# Editing an antibody against a putative iron-sulfur binding protein

Our target was a putative iron-sulfur binding protein from Chloroflexota.

Target sequence: MNDSLLPQIDSGRCTGCERCIEICPTQALAQIHGKAMLLYPDRCIYCTFCEDICPADAIALPFLIVFAGCQRPEDKVGKF

Starting antibody Fv, with VH and VL each numbered sequentially: VH: QVQLQESGPGLVKPSETLSLTCTVSGSSISRNNWHWVRQPPGKGLEGLGVIYLLGRAFYNSALMSRVTISKDNSKSQVSLKMSSLTAADTAVYYCARNSRGPRIDVWGQGTTVTVSS VL: DIQMTQSPSSLSASLGDRVTISCSASQGYKYGLNWYQQKPDGTVKLLIYYASTLHSGVPSRFSGSGSGTDYTLTISSLQPEDIATYYCQQYYYYSSTFGGGTKLEIK

A model of the two together, with the target as the first chain:
Amino acid sequence: MNDSLLPQIDSGRCTGCERCIEICPTQALAQIHGKAMLLYPDRCIYCTFCEDICPADAIALPFLIVFAGCQRPEDKVGKF
Amino acid sequence: QVQLQESGPGLVKPSETLSLTCTVSGSSISRNNWHWVRQPPGKGLEGLGVIYLLGRAFYNSALMSRVTISKDNSKSQVSLKMSSLTAADTAVYYCARNSRGPRIDVWGQGTTVTVSS
Amino acid sequence: DIQMTQSPSSLSASLGDRVTISCSASQGYKYGLNWYQQKPDGTVKLLIYYASTLHSGVPSRFSGSGSGTDYTLTISSLQPEDIATYYCQQYYYYSSTFGGGTKLEIK
Repeated sequence: MNDSLLPQIDSGRCTGCERCIEICPTQALAQIHGKAMLLYPDRCIYCTFCEDICPADAIALPFLIVFAGCQRPEDKVGKF
Repeated sequence: QVQLQESGPGLVKPSETLSLTCTVSGSSISRNNWHWVRQPPGKGLEGLGVIYLLGRAFYNSALMSRVTISKDNSKSQVSLKMSSLTAADTAVYYCARNSRGPRIDVWGQGTTVTVSS
Repeated sequence: DIQMTQSPSSLSASLGDRVTISCSASQGYKYGLNWYQQKPDGTVKLLIYYASTLHSGVPSRFSGSGSGTDYTLTISSLQPEDIATYYCQQYYYYSSTFGGGTKLEIK
């Protein structure tokens, strides 16, 4: 499954502080091997709380954008 | 300058369905979360529910059987429907923007709804 | 569901006074705790989020503190425009709950 529309977590930047896990209103995130992971992606409601709270800027939520020369992430999903 | 304007009937009869619309200007409804909050006369604020970016809505548990929140991105509108009205539903109704994190940072000026037979 | 207790329910103070308003949550943490001001005309503004972070454009005389279940809003030197009702609000899980409000008047 391509995760390009889901919150992207950079494990290298993540400090393991768990703030994003605590703030997530649907409990979609968990700590795995000391780092945040989107363990339950179908629970994500795209609220941006985790992106806002992360002090290390380790989390990015792709936006759906109105096309003016840009494509939504799902338009770029996978070729095998 | 984000502006939120609530509109709808001021007077409704018991048992009827309330329909309110929040018209949003200066902000993208597809990039924000949106709340409905009410205040009965002489009482505090009561959250009714929230609709998030991707369209999933969550409701106050005491009211969730009667409340629906929806949005229409093309009209820049967020809507509230509340069925089976009683006099206890008399209140000022606000829509509000939730832009980043848990904060509700822009509020409409509110619309008064009176439920009376 | 979160239970929120806000105290006092009303309060009178003199101009220039330091004012403290308390909020207690049955479940909560600072990252979901916000403070709002409602003016007498019904206008509502965000003051503080994450328990202690001042929202853009809010005067520095406002501050927030607390952790766990207990939080405070402080106005360091009361001004005439601070006549309002103040609400705390807690996000937790699927729940978002306001406190009962503190009506602030100036003597």

Every binding outcome here is a prediction drawn from a modeled structure, and nothing was measured.

## Design 1

We begin with VH L54Y + VH G101W, which seemed to hurt predicted binding badly. VH L54 had rested against target Y46, while VH G101 grazed target T48, F49 and D52. The edited antibody could not be placed reliably. Both residues grew, so crowding was one possible cause.

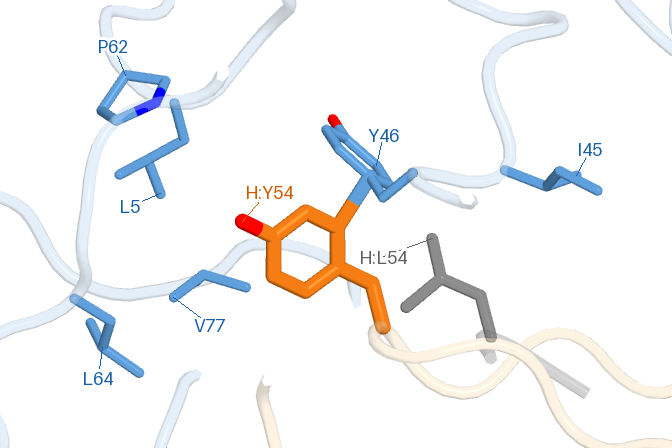
VH L54Y near target I45 and Y46, with the old side chain gray, the new one orange and target residues blue. Each close-up shows one of several predicted models, with close polar atoms joined by dashes; some don't hold up in repeat predictions, and the text doesn't count them.

## Design 2

Under VH Y52H + VL Y50A, modeled binding was far worse, with no dependable pose. VH Y52 had covered target I45 and C47, and VL Y50 had hydrogen-bonded to target D52 while lying against I53. Histidine offered a smaller ring, and alanine neither ring nor hydroxyl, so both patches may have suffered.

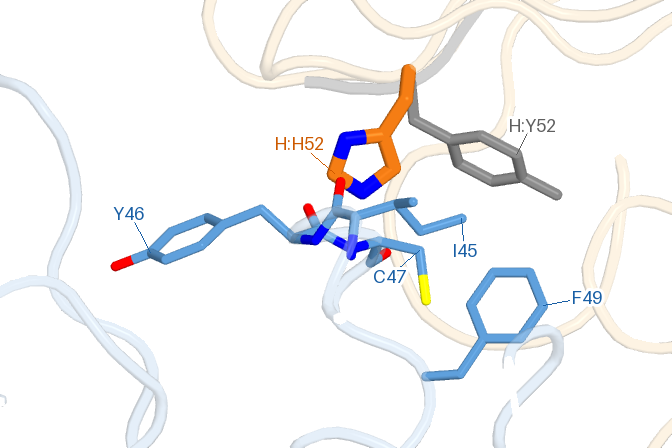
VH Y52H, overlaid on the parent pose, beside target I45, C47 and F49.

## Design 3

After VH L53F + VH G101N, the antibody showed a predicted loss in affinity relative to the parent sequence. VH L53 had sat against target Y46 and C47. In a shifted pose, the phenylalanine met target Q8, D10 and A60 instead, while VH N101 hydrogen-bonded through its backbone to target E51. These new contacts apparently did not repay the move.

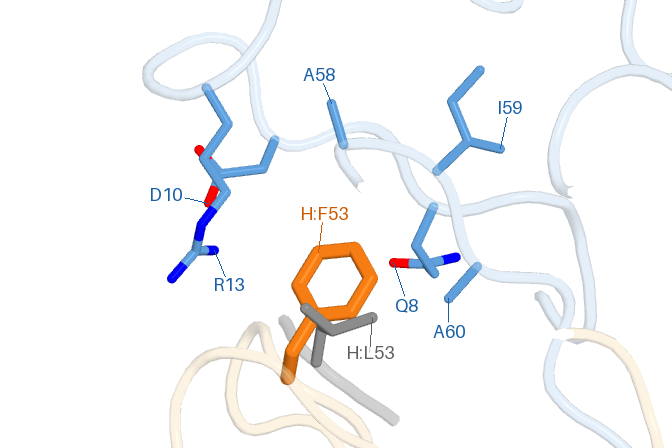
VH L53F near target Q8, D10 and A60, with the parent overlaid on the new pose.

## Design 4

The computed outcome for VL Y31H + VL Y93I was a large loss against the parent sequence. Both tyrosines had made hydrogen bonds, VL Y31 to target R19 and VL Y93 to target Q27. No convincing complex emerged, perhaps because histidine had less reach and isoleucine no polar group.

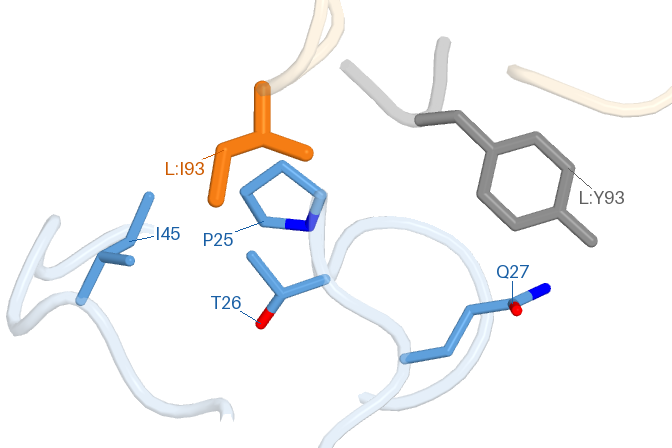
VL Y93I, overlaid on the parent pose, beside target P25 and Q27.

## Design 5

VH F58L + VH G101S was expected to weaken binding greatly, and left the pose uncertain. Leucine removed the aromatic ring that had leaned on target I45. Serine, though small, may have restricted the CDR-H3 backbone where glycine had allowed it freedom.

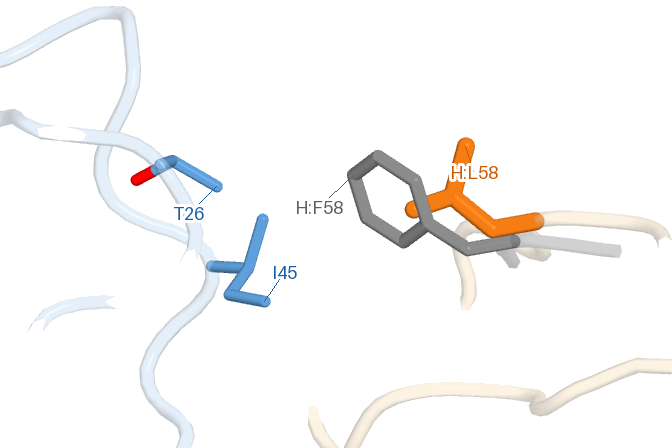
VH F58L, overlaid on the parent pose, near target T26 and I45.

## Design 6

For VH R31L + VH L54I + VH N98I, the prediction was a gain of affinity, in a different pose. VH N98 had only brushed target F49, whereas isoleucine packed against it. VH I54 kept the contact with target Y46 and added I45 and F67. VH position 31 stayed peripheral, skimming target L64 instead of F63.

Better coverage of hydrophobic surface was a plausible explanation, though we cannot credit any one edit. All three entered the parent sequence.

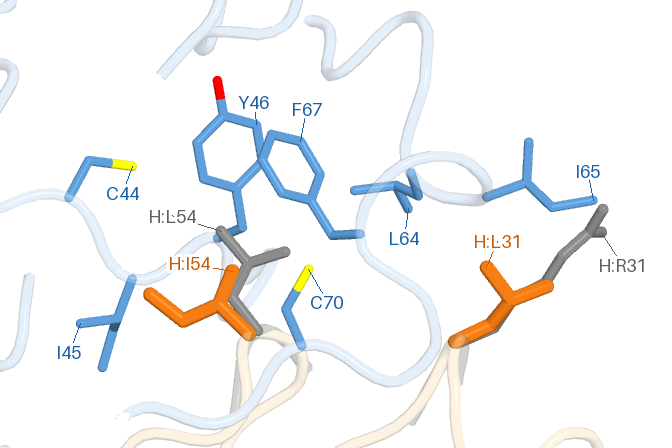
VH L54I + VH R31L near target I45, Y46, L64 and F67, with the previous parent overlaid on the new pose.

## Design 7

VH F58Q + VL Y31G + VL S95G seemed to hurt modeled binding. VH Q58 traded packing against target I45 and V77 for a hydrogen bond to the P25 backbone. VL G31 gave up the bond to target R19, and VL G95 lost a faint contact with target F80. The pose shifted, also breaking the salt bridge between VH R103 and target D52.

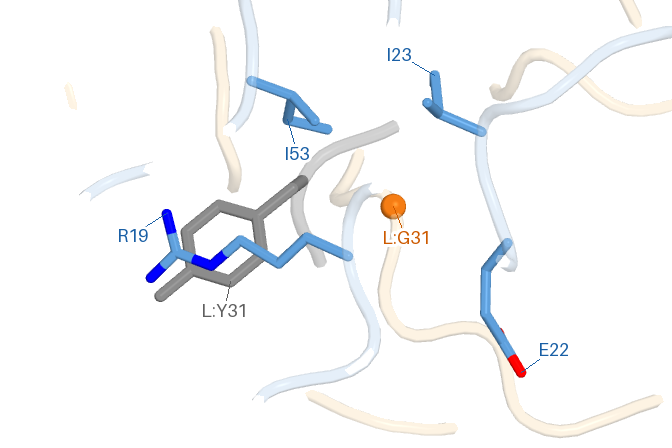
VL Y31G near target R19 and I53, with the parent overlaid on the new pose.

## Design 8

Under VH L53F + VH P102W, predicted binding was much worse. VH L53 had contacted target L64, and VH P102 had nestled against target I23 and F49. Without a trustworthy new pose, we can only suspect that the aromatics were too bulky, or that CDR-H3 needed proline's rigidity.

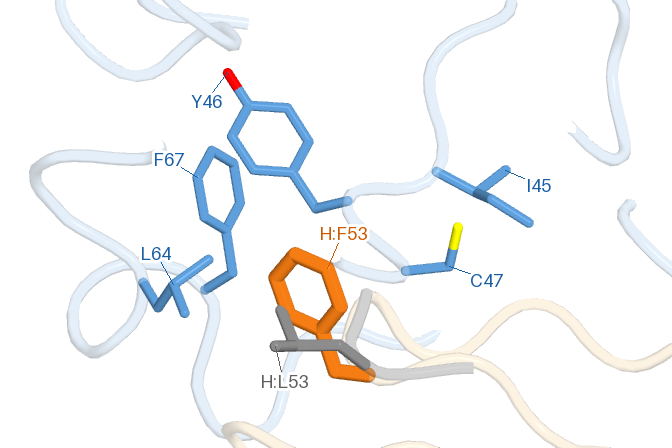
VH L53F, overlaid on the parent pose, near target Y46 and L64.

## Design 9

After VH S99I + VL Y31D, computed affinity fell sharply and no clear pose remained. VH S99 had lain at the edge of target T48 and F49, while VL Y31 had engaged target R19 and I53. You might expect aspartate to suit an arginine, but it probably lacked tyrosine's reach and packing surface. The isoleucine may also have contributed.

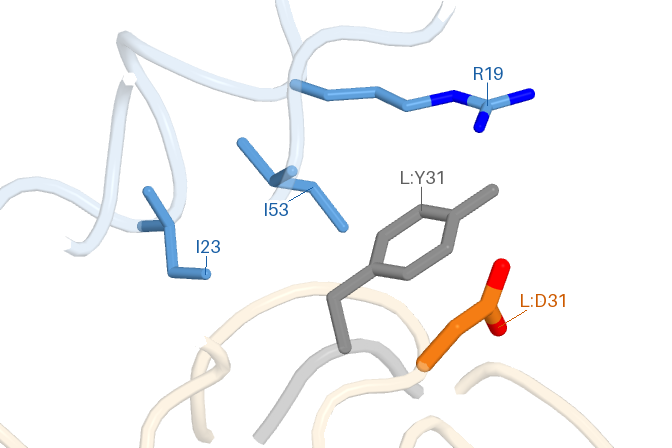
VL Y31D, overlaid on the parent pose, beside target R19, I23 and I53.

## Design 10

The predicted outcome for VH R103K + VL Y31S + VL S95K was a heavy loss, with no reliable placement. VH K103 preserved the charge that had paired with target D52, but not arginine's geometry. VL S31 dropped the ring facing target R19 and I53, and VL K95 put a charge where serine had grazed target F80.

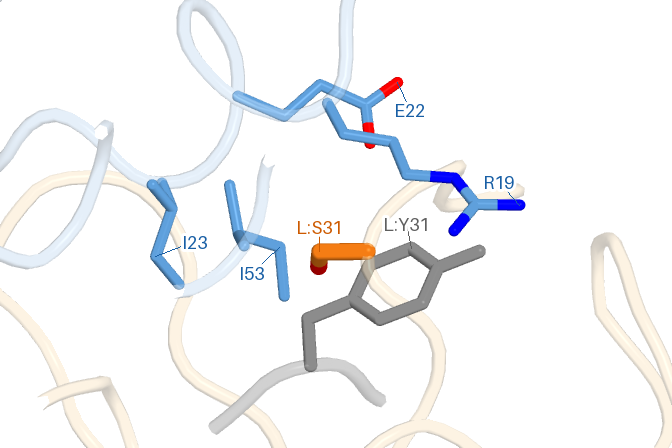
VL Y31S beside target R19, E22, I23 and I53.

## Design 11

VL Y91F + VL Y94S was expected to improve binding, and both edits joined the parent sequence. Here the contacts did not explain the gain. As the pose shifted, VL position 91 lost steady contact with target F49, and VL S94 merely skimmed target P25, where tyrosine had pressed against P25 and K79.

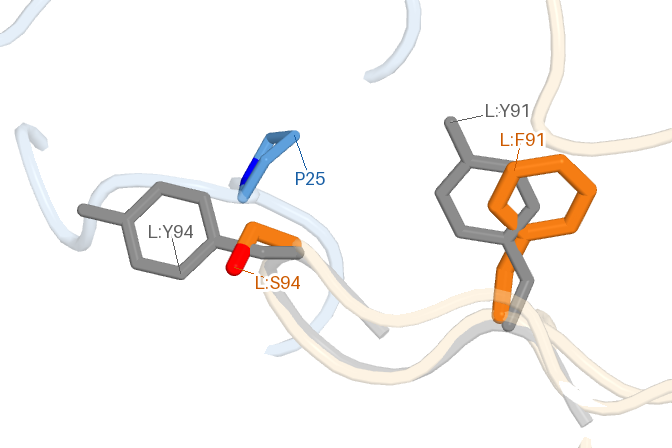
VL Y94S + VL Y91F with target P25, with the previous parent overlaid on the new pose.

## Design 12

For VH I54L + VL Y93L, the prediction was higher affinity, and both were carried forward. The restored VH L54 met target M1 and Y46 rather than I45, Y46 and F67. VL L93 exchanged a hydrogen bond to target Q27 for packing against P25, whose nonpolar ring plausibly suited leucine.

The pose moved too, bringing VH L31 onto target Q71 and VH F58 back onto target I45, so the benefit may have been spread across the interface.

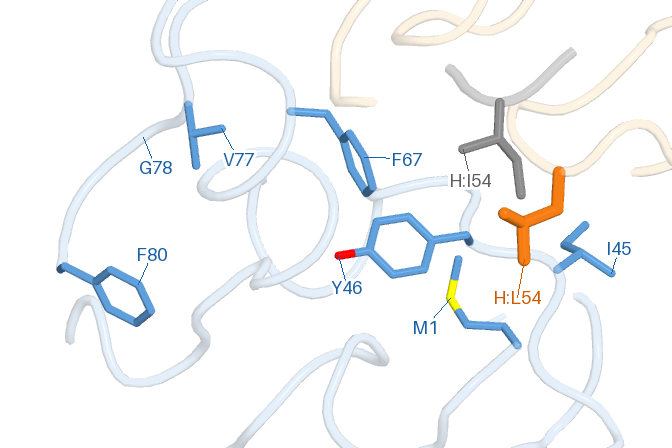
VH I54L among target M1, I45, Y46 and F67.

## Design 13

VH F58Q + VL L93Y seemed to hurt predicted binding severely. Packing against target I45 and P25 gave way to glancing contacts in a shifted pose. Notice that the returning tyrosine did not recover its hydrogen bond to target Q27: restoring a residue did not restore its interaction.

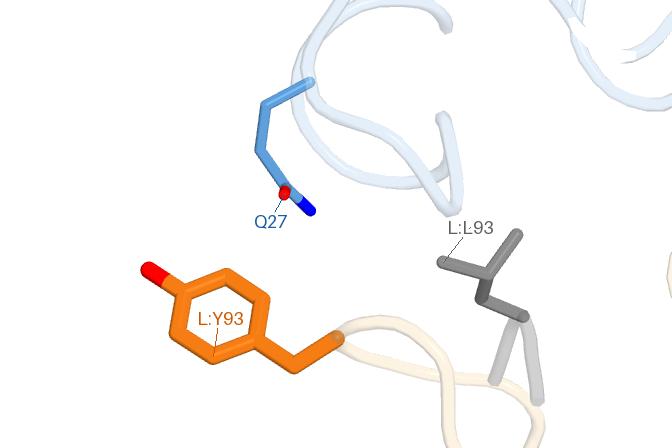
VL L93Y near target Q27, with the parent overlaid on the new pose.

## Design 14

Under VH L31R + VH N33S + VL F91N, modeled binding was far poorer. VH L31 had by now settled against target L64, F67, A68 and Q71, a largely nonpolar patch that arginine hardly reached in the shifted pose. The shorter VH S33 lost the hydrogen bond to the target C47 backbone. Polar VL N91 let go of target F49, which phenylalanine had regained in the parent sequence.

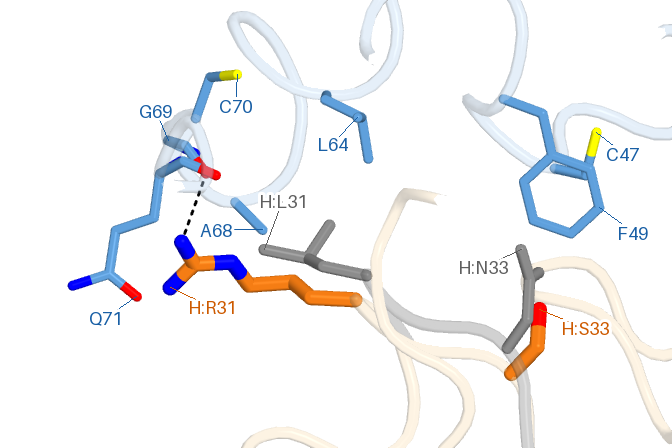
VH L31R + VH N33S near target C47, L64, A68 and Q71.

## Design 15

After VH L53T + VH R103H + VL L93M, the antibody lost predicted affinity and shifted its pose. VH T53 bonded to the target Y46 backbone but surrendered leucine's packing against Y46, F63 and L64. VH H103, shorter and usually neutral, lost the salt bridge to target D52. VL M93 contacted target Q27 instead of P25.

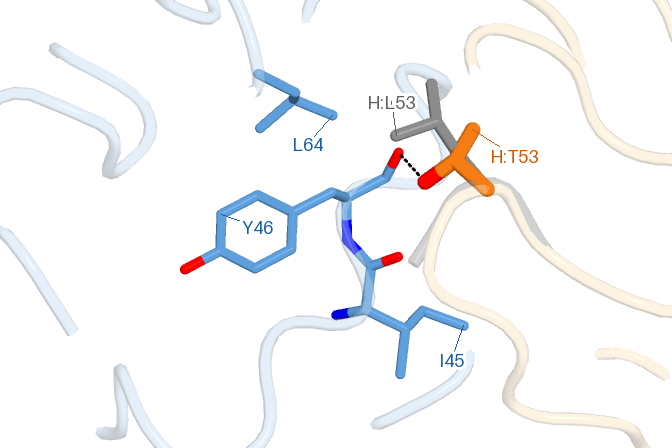
VH L53T near target I45, Y46 and L64, with the parent overlaid on the new pose.

## Design 16

The computed outcome for VL Y31R + VL L93F was a large loss. VL Y31 had hydrogen-bonded to target E22 and covered I23 and I53. Arginine might have paired with that glutamate, but in a different pose it bonded to the target backbone at L5, Y46 and P62. VL F93 left target P25 for I23, F49 and D52.

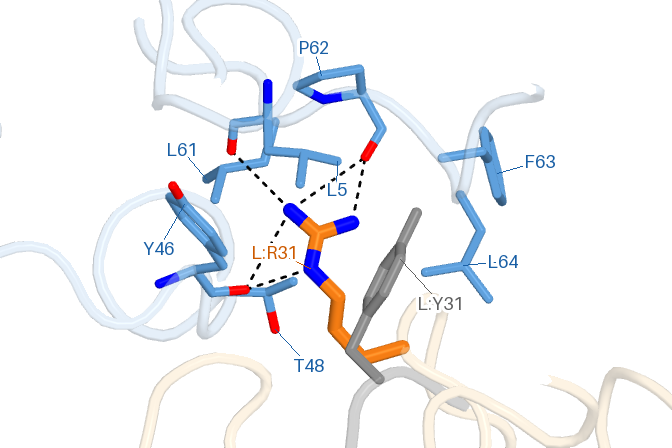
VL Y31R near target L5, Y46 and P62, with the parent overlaid on the new pose.

## Design 17

VL Y50H + VL F91W + VL Y92I was expected to weaken binding. VL H50 kept the hydrogen bond to target D52 but lost contact with I23, and VL W91 still met target F49. VL I92 lost both tyrosine's packing against target P25 and its bond to that residue's backbone. Thinner coverage of I23 and P25 was a plausible cause.

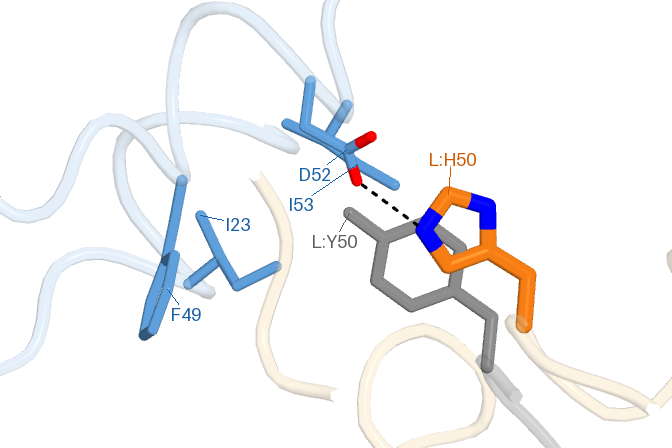
VL Y50H beside target I23, D52 and I53.

## What the predictions favored

The best was design 12, predicted to bind far better than the start. It carried VH R31L + VH N98I + VL Y91F + VL Y93L + VL Y94S.

Final sequence: VH: QVQLQESGPGLVKPSETLSLTCTVSGSSISLNNWHWVRQPPGKGLEGLGVIYLLGRAFYNSALMSRVTISKDNSKSQVSLKMSSLTAADTAVYYCARISRGPRIDVWGQGTTVTVSS VL: DIQMTQSPSSLSASLGDRVTISCSASQGYKYGLNWYQQKPDGTVKLLIYYASTLHSGVPSRFSGSGSGTDYTLTISSLQPEDIATYYCQQFYLSSSTFGGGTKLEIK

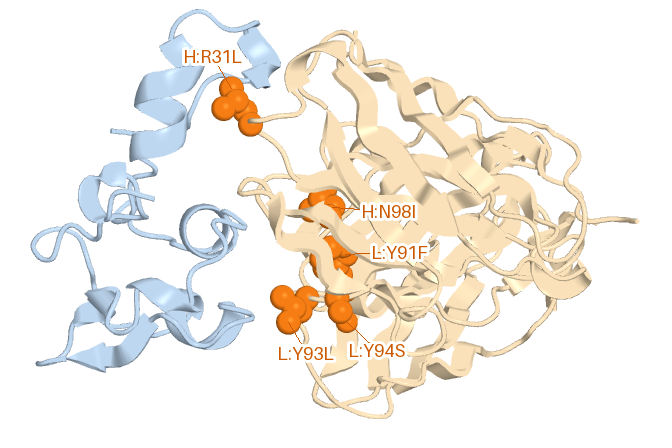
The final complex, with the target pale blue, the antibody pale orange and side chains changed from the start as orange spheres.

So what did this target want? The predictions favored broad nonpolar coverage: VH L31 and L53 around target L64, VH Y52, L54 and F58 around target I45 and Y46, VH I98, VH P102 and VL F91 around target F49, and VL L93 on target P25.

They also favored polar groups with enough reach. VH N33 bonded to the target C47 backbone, VH R100 used its own backbone to hold target T48 and F49, and VH R103 and VL Y50 shared target D52. VL Y31 and Y92 combined packing with hydrogen bonds at target E22 and P25.

The predictions disfavored replacing the tyrosines at VL 31 and 50, enlarging VH G101, shortening VH R103, and making the nonpolar contacts polar or much bulkier. Because every design combined edits, take these as patterns across designs rather than verdicts on single residues.